Interviewer: A tyrosine on one helix of HxsD, a Vibrio His-Xaa-Ser system protein, sits among charged neighbours at the site our nanobody faces.

The target is MDVNTSPLSFDAKIYSKDALLKASYDLAKYAVFSISMKGSDLLVSIELSSPSTNYHQLCNEFRTVVNDHELRLTIDQQTRAIKETIISAALSEAGVE

The starting nanobody is QVQLQESGGGLVQAGGSLRLSCAASGSIDDFYRMGWYRQAPGKQRELVAVIGGAGISYADSVKGRFTISRDNAKNTVYLQMDSLRPEDTAVYYCNAREFRVGPQEYWGQGTQVTVSS

A model of the two together, with the target as the first chain:
């Protein structure tokens, strides 16, 4: 149960609502996800379905799955397409670990 | 104890087809995401296809040629690979993720796919 005031925050200029929704569907058996917007941020409130689920670990998994949905992996790794901070940030979070 | 075992790799001529299988021990209902990755010599491992609650997603390079499917009754995920190209040559790894008591990720040992000209 999340009684605190700090939902997960995603910069809407970097992250898409579509990726957040897809991650919510992937993890739906573990929690209910509520997506809202405040200013330039997309906020995700997470309500666990089971008291045995570790909230911090689920939040980390959600971020991983969001990055996977945002990231488009290409077979041609010879091309340097480094324009977007989002792609670089997503690759460092998903591709390293 | 979950273990993933790939099969179906091998040598095939360009334009040919292969079907990879990945059998999982344990309940596939616990996996929220299964997928295939590949790694060619000297390159980083890359996503090929995933299947999960949000549906199916493919890497752009394989769209229209590869098809992922899942048979929950047999705890098996498949990758049908058609119109194979030499560039598809790689070790293909099965991947599964679950979160029942915390994040768990499983990898198979890999199966070699070699596509000759």
């Amino acid at each position: 149960m999340d009684v605190n005031t700090s939902p997960l925050s995603f910069d809407a200029k970097i992250y898409s609502k579509d990726a957040l929704l897809k991650a919510s569907y992937d993890l739906a058996k573990y929690a209910v996800f509520s997506i809202s917007m405040k200013g330039s941020d997309l906020l995700v409130s997470i309500e666990l379905s089971s008291p045995s689920t570790n909230y911090h670990q689920l939040c980390n998994e959600f971020r991983t799955v969001v990055n996977d949905h945002e990231l488009r992996l290409t077979i041609d790794q010879q091309t340097r397409a480094i324009k977007e901070t989002i792609i670089s940030a997503a690759l460092s979070e998903a591709g390293v670990e | 104890q979950v273990q993933l075992q790939e099969s179906g790799g091998g040598l095939v001529q360009a334009g040919g087809s292969l079907r990879l299988s990945c059998a999982a021990s344990g309940s596939i209902d616990d996996f929220y995401r299964m997928g295939w990755y590949r790694q060619a010599p000297g390159k980083q491992r890359e996503l090929v296809a995933v299947i999960g609650g949000a549906g199916i997603s493919y890497a752009d390079s394989v769209k229209g040629r590869f098809t992922i499917s899942r048979d929950n009754a047999k705890n098996t995920v498949y990758l049908q690979m058609d119109s194979l190209r030499p560039e598809d040559t790689a070790v293909y790894y099965c991947n599964a993720r679950e979160f029942r008591v915390g994040p768990q990720e499983y990898w198979g040992q890999g199966t070699q796919v070699t596509v000759s000209s």

How do they meet?

Designer: Every structure and outcome here is computed, with each mutation's effect inferred from a predicted interface rather than measured. Numbering runs sequentially along each chain, without an antibody scheme. That tyrosine, target Y30, lies against binder Y32 in CDR1 and F99 in CDR3. The CDR2 backbone hydrogen-bonds to target D26, while binder R33 and R97 form salt bridges with target D68 and E61, respectively.

Interviewer: Is binding gained or reduced with D30V and R100I?

Designer: Reduced, the prediction says. Binder D30 in CDR1 makes a backbone hydrogen bond to target Y30, which R100 in CDR3 only grazes. Both mutations trade charge for hydrophobic branches, but the variant has no reliable placement to explain the loss.

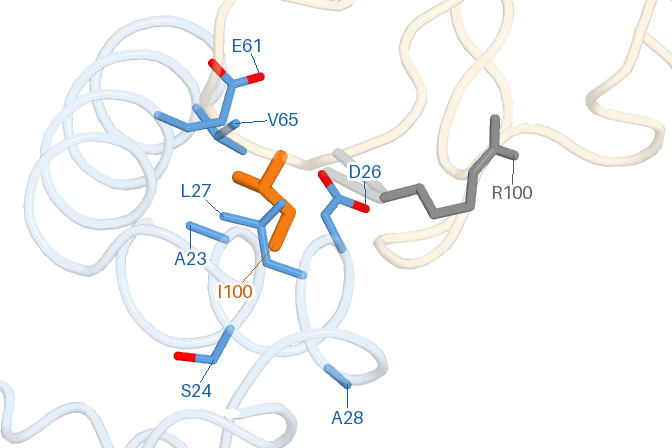
R100I overlaid on the earlier pose near target D26, L27 and E61, with the old side chain gray, the new orange and the target blue. Only one of the repeated predictions is pictured each time, with dashes for its possible hydrogen bonds; the text follows the consensus of the predictions, so the two can differ.

Interviewer: Do D30E, F99L and P103I leave the target bound more firmly than the incumbent, our best design so far?

Designer: No, less firmly, as modelled. Binder F99 spans target Y30, T53, Q57, L58 and E61, and P103, also in CDR3, rests against target Q57. Losing both rings might loosen the loop, though the new pose is uncertain and position 30 changes too.

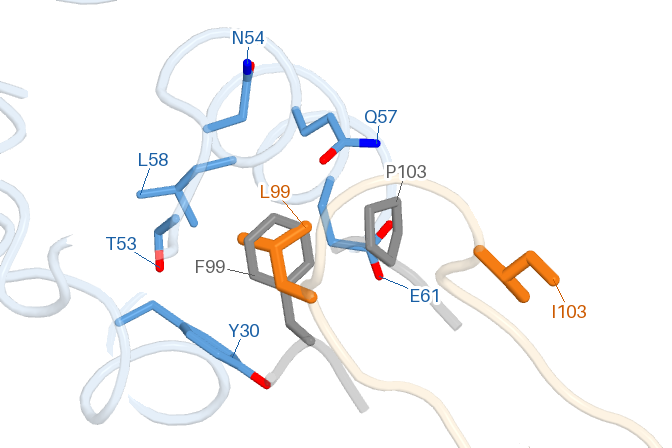
F99L and P103I beside target Y30, Q57 and L58.

Interviewer: What would you expect Y32S, G52E, R100Y and G102P to do to binding?

Designer: Probably weaken it. No dependable pose emerges. Serine could hardly replace binder Y32, which contacts target D26, L27, Y30 and V65 and hydrogen-bonds to E61. G52E also puts an acid in CDR2 near target D26. Either could hurt, as could the CDR3 mutations.

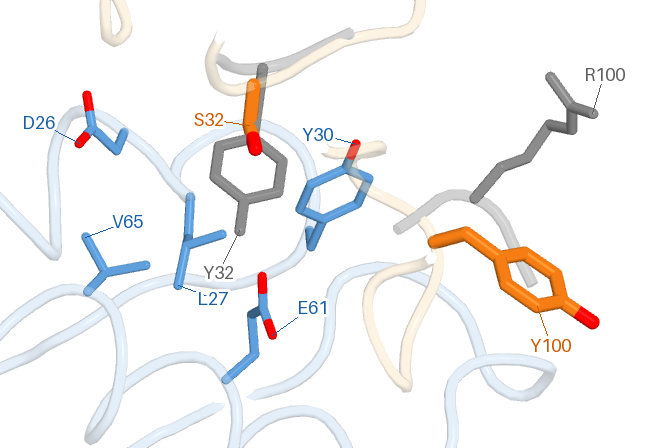
Y32S and R100Y overlaid on the earlier pose near target L27, Y30 and E61.

Interviewer: I'm considering ordering the A54S, E98D, F99I, R100T variant. Does it bind better or worse?

Designer: Better, by prediction, so it becomes the incumbent. In CDR2, S54 adds a side-chain hydrogen bond to target D26. In CDR3, the shorter D98 gains a salt bridge to target K29 and a hydrogen bond to Y30. Binder I99 covers less than phenylalanine, and T100 makes only glancing contact. The new polar bonds plausibly help, but no mutation is tested alone.

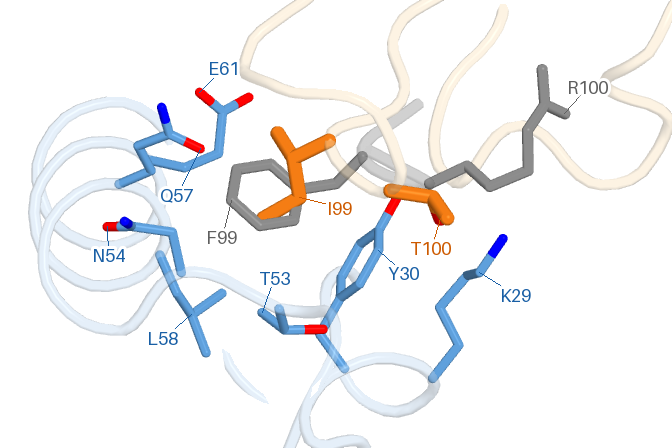
F99I and R100T near target K29, Y30 and L58.

Interviewer: Classify S54A, I99F and T100G for affinity: enhancing, neutral or detrimental?

Designer: Strongly detrimental in the prediction, with no trustworthy pose. Alanine removes the hydroxyl that bonds to target D26, and glycine may make CDR3 too flexible. Yet the starting design accommodates both A54 and F99, so context probably matters.

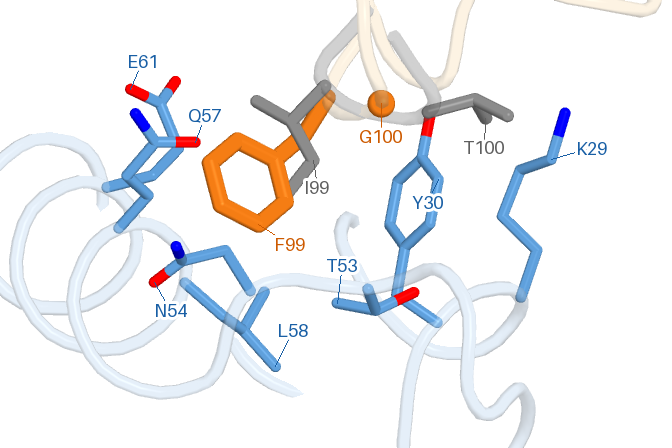
I99F and T100G near target Y30, T53 and L58.

Interviewer: Is binding gained or reduced with G52L, G53Y and I99Y?

Designer: Predicted binding is greatly reduced. All three add contacts: binder L52 with target V65, Y53 with target Y25, and Y99 with the backbone of target N54 and L58. But the nanobody shifts, breaking hydrogen bonds from its D30 to target K29 and its S57 to target R72. The added bulk may displace more than it contributes.

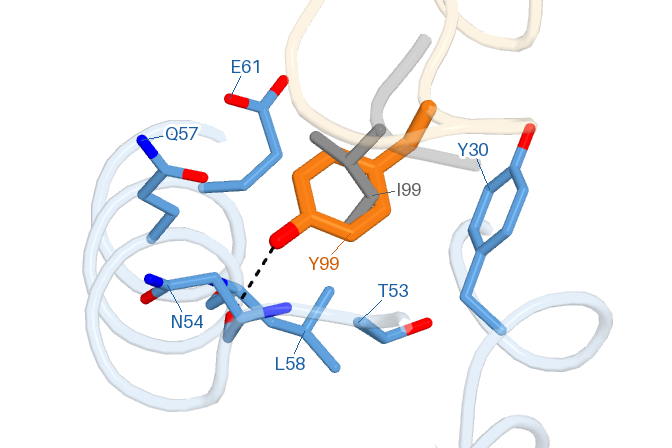
I99Y among target Y30, N54 and L58.

Interviewer: Would Y32K with S54Q hold the target more firmly?

Designer: No, far less firmly, according to the prediction. Lysine gives up the ring lying against target L27 and Y30, and glutamine may be too long for serine's place between target K22 and D26. Without a credible pose, both explanations are inferences.

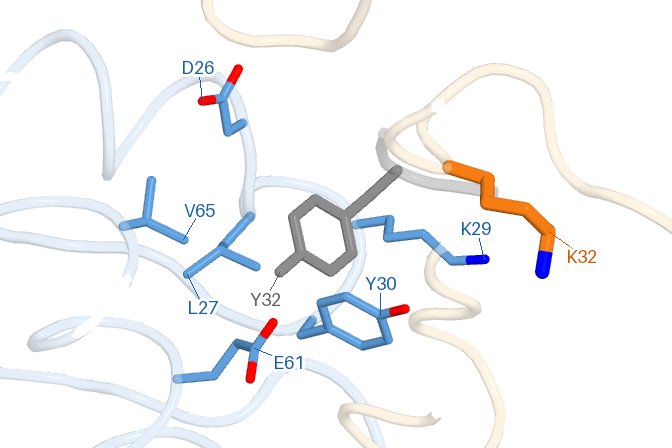
Y32K overlaid on the earlier pose among target L27, Y30 and E61.

Interviewer: What do you expect from G52R, S57D and I99F?

Designer: Probably stronger binding, and all three carry forward. Binder R52 forms a salt bridge with target D26 and reaches H69, where glycine offered almost nothing. F99 regains target T53 and Q57. The gain comes despite binder R33 and R97 losing their salt bridges and D57, in CDR2, losing serine's hydrogen bond to target R72. Arginine's charge may compensate, though it isn't isolated.

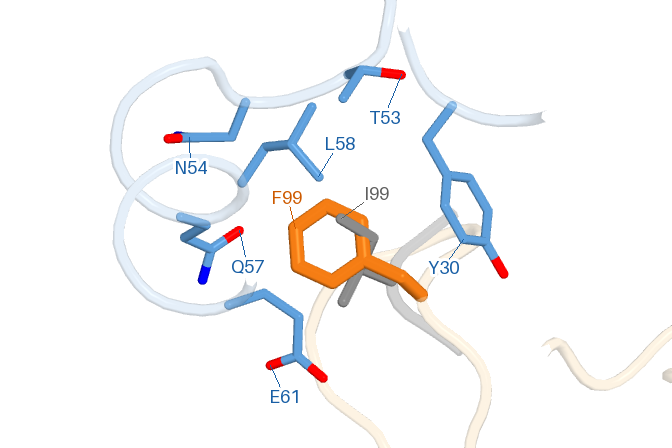
I99F against target Y30, T53, Q57 and L58.

Interviewer: Would a G53D, F99A, P103L variant bind better or worse than that incumbent?

Designer: Much worse, as computed. Binder D53 loses glycine's backbone hydrogen bond to target D26, perhaps through repulsion between acids. A99 keeps only target Y30 from phenylalanine's broad patch. L103 finds target E61 and the backbone hydrogen bond it makes to Q57 is new, but these additions apparently fall short.

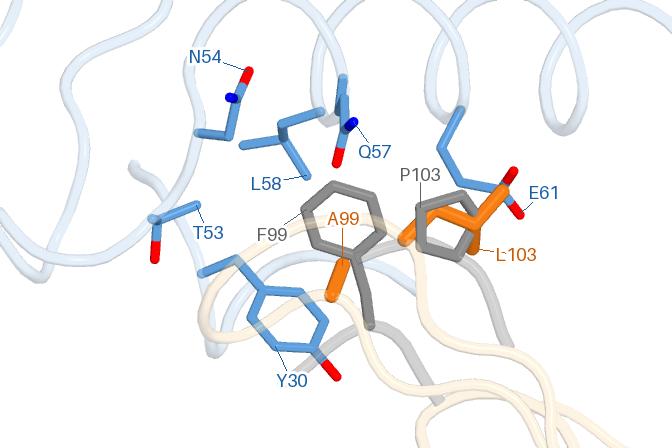
F99A and P103L near target Y30, Q57 and E61.

Interviewer: How would you classify Y32F, S54P, F99W and T100I?

Designer: Highly detrimental to predicted affinity. Phenylalanine lacks the hydroxyl for bonding to target E61, proline cannot donate hydrogen bonds to target D26, and tryptophan may crowd target Y30. The placement is too uncertain to separate these possibilities from T100I.

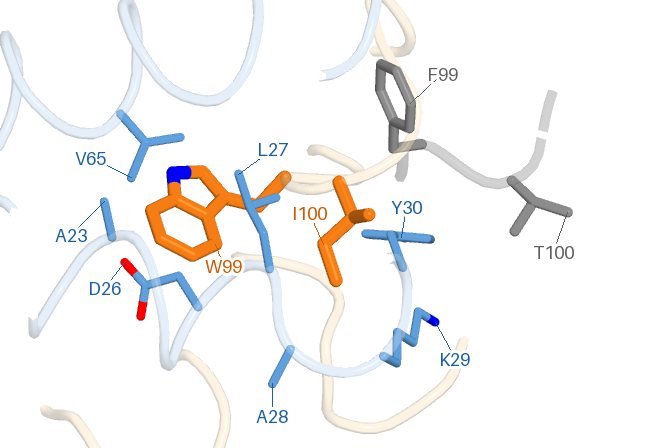
F99W and T100I overlaid on the earlier pose near target L27, K29 and Y30.

Interviewer: With Y32N, S54R, Y58I and P103A, is binding gained or reduced?

Designer: Sharply reduced in the model, which finds no convincing arrangement. Binder Y58, in CDR2, only skims target R72, and P103 touches Q57. The likelier costs are losing the ring at binder position 32 and putting a long cation at 54, beside target K22.

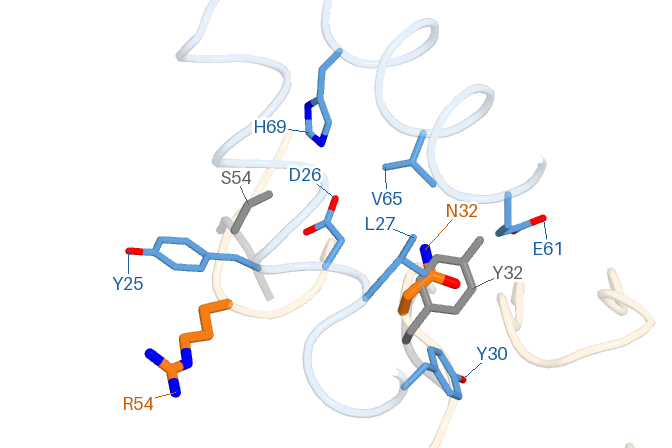
Y32N and S54R overlaid on the earlier pose near target D26, Y30 and E61.

Interviewer: Do Y58E, F99I and T100M give a firmer hold?

Designer: No, a looser one is predicted. Binder E58 finds no lasting partner, although target R72 is nearby. M100 leans on target Y30, but I99 loses the backbone hydrogen bond to that residue and the contacts with target T53 and Q57. Binder R97 recovers its bridge to target E61, seemingly without covering the losses.

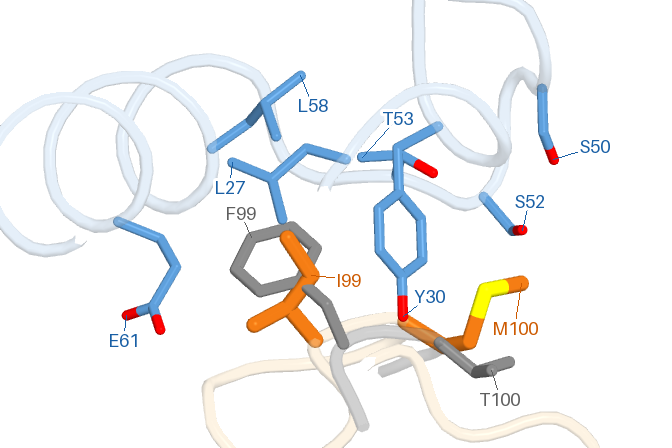
F99I and T100M near target Y30, T53 and L58.

Interviewer: What should R52D, S54T, D57S and G102Y do to binding strength?

Designer: Probably weaken it a great deal. Reversing the charge at binder position 52 would turn attraction to target D26 into repulsion, and threonine adds a methyl close to that same aspartate. No pose is secure enough to assign blame.

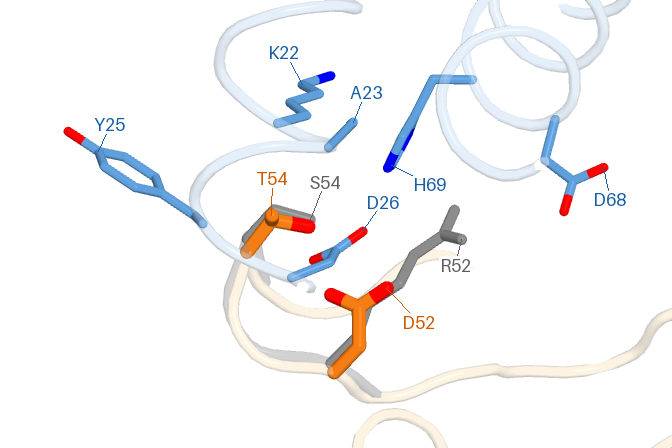
S54T and R52D overlaid on the earlier pose near target K22, D26 and D68.

Interviewer: Is the F99I, G102Y variant a better or worse binder to order?

Designer: Better, with improved predicted binding, and it takes over as incumbent. This time I99 keeps the backbone hydrogen bond to target Y30 while touching L58 and E61. Binder R97 regains its bridge to target E61, though R52 now sits near the like-charged target R72. Y102, in CDR3, has no persistent target contact. It might shape the loop, but the contacts don't settle which mutation helps.

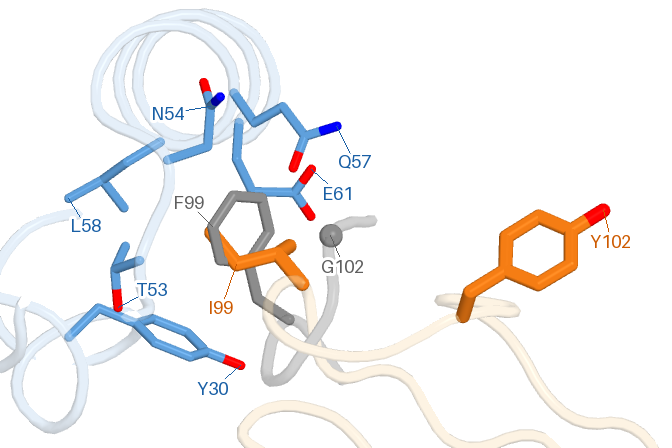
F99I and G102Y near target Y30, L58 and E61.

Interviewer: Are R52D, D57S, T100G and Q104E enhancing, neutral or detrimental?

Designer: Severely detrimental, the prediction suggests. In this incumbent, binder R52 bridges target D26 and D68, D57 bridges target R72, T100 contacts target Y30 and T53, and Q104 in CDR3 hydrogen-bonds to target Q57. All are put at risk together, and the variant has no well-defined pose.

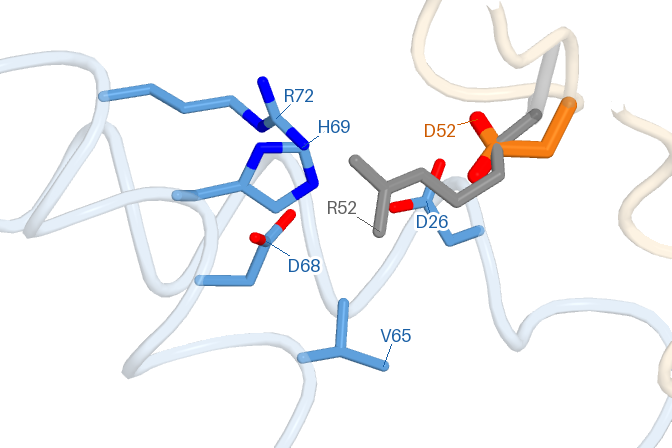
R52D overlaid on the earlier pose near target D26, D68 and R72.

Interviewer: Do D30E, Y58L and R97K gain or reduce binding?

Designer: They reduce it, as modelled. Binder E30 keeps a backbone hydrogen bond to target K29 but loses aspartate's salt bridge. K97 still pairs with target E61, without arginine's additional packing, and L58 stays marginal. Binder K63 also approaches the positive target R72. Preserving charge apparently doesn't guarantee the same fit.

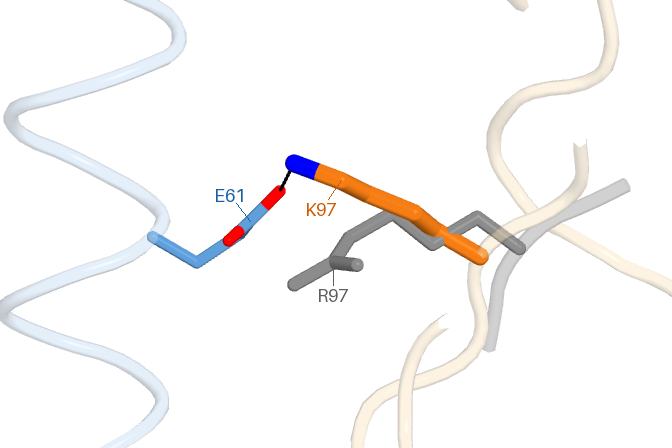
R97K beside target E61.

Interviewer: Would S54R and R97G leave the target more firmly bound?

Designer: No, predicted binding is far weaker. Glycine removes the side chain pairing with target E61, while arginine replaces the compact hydrogen-bond donor beside target D26. Either might explain why the model cannot settle on a placement.

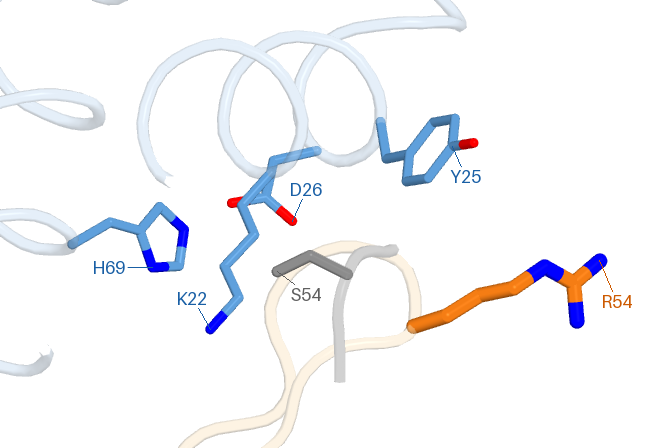
S54R overlaid on the earlier pose near target K22, Y25 and D26.

Interviewer: What would you expect of Y58S, R97H and T100S?

Designer: Probably much weaker binding. Histidine, shorter and mostly uncharged, only brushes target E61. Binder S100 loses target T53, and S58 has no stable partner. Target D26 also loses its contact with binder Y32, its bridge to R52 and its hydrogen bond to G53, suggesting the disturbance spreads across the loops.

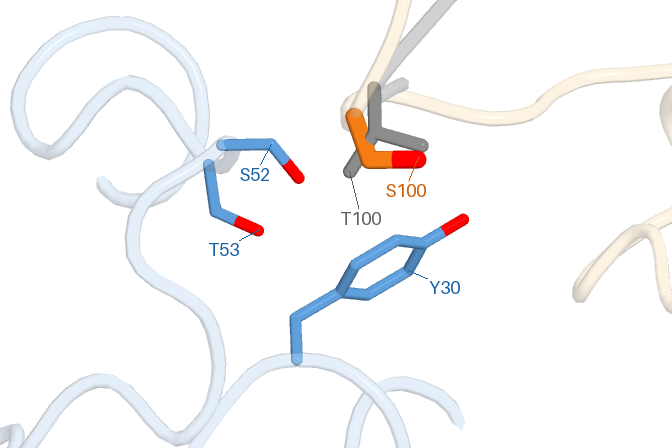
T100S near target Y30, S52 and T53.

Interviewer: Which design comes out best overall?

Designer: The incumbent from the F99I, G102Y round. It carries G52R, A54S, S57D, E98D, F99I, R100T and G102Y, and is predicted to bind far better than the start, with moderate confidence in its interface.

Its sequence is QVQLQESGGGLVQAGGSLRLSCAASGSIDDFYRMGWYRQAPGKQRELVAVIRGSGIDYADSVKGRFTISRDNAKNTVYLQMDSLRPEDTAVYYCNARDITVYPQEYWGQGTQVTVSS

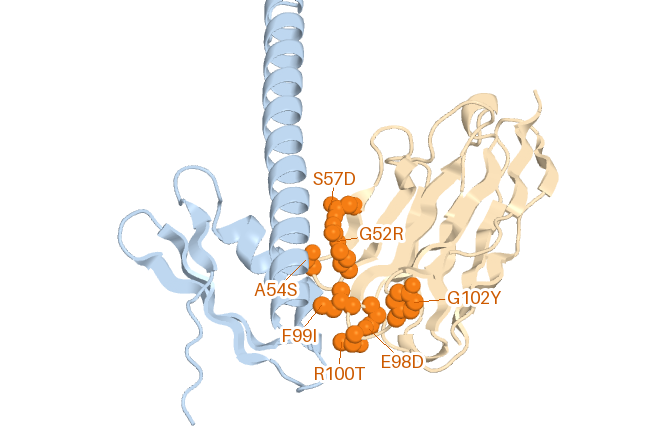
The final complex, with the target pale blue, the binder pale orange and side chains that differ from the start as orange spheres.

Interviewer: What does this target want from a binder?

Designer: The predictions favor covering target Y30 and its neighbours with a tyrosine at binder position 32 and a hydrophobic residue at 99, where isoleucine and phenylalanine both appear in improved designs. Around target D26, they favor arginine at 52, glycine at 53 and a small hydroxyl at 54. Complementary charges surround these contacts: binder D30 and D98 for target K29, binder R97 for target E61, and binder D57 for target R72.

They disfavor acids at binder positions 52 and 53, larger residues at 54, glycine at 100, and replacing Y32 or R97. Because every round combines mutations, these preferences are inferences about positions working together.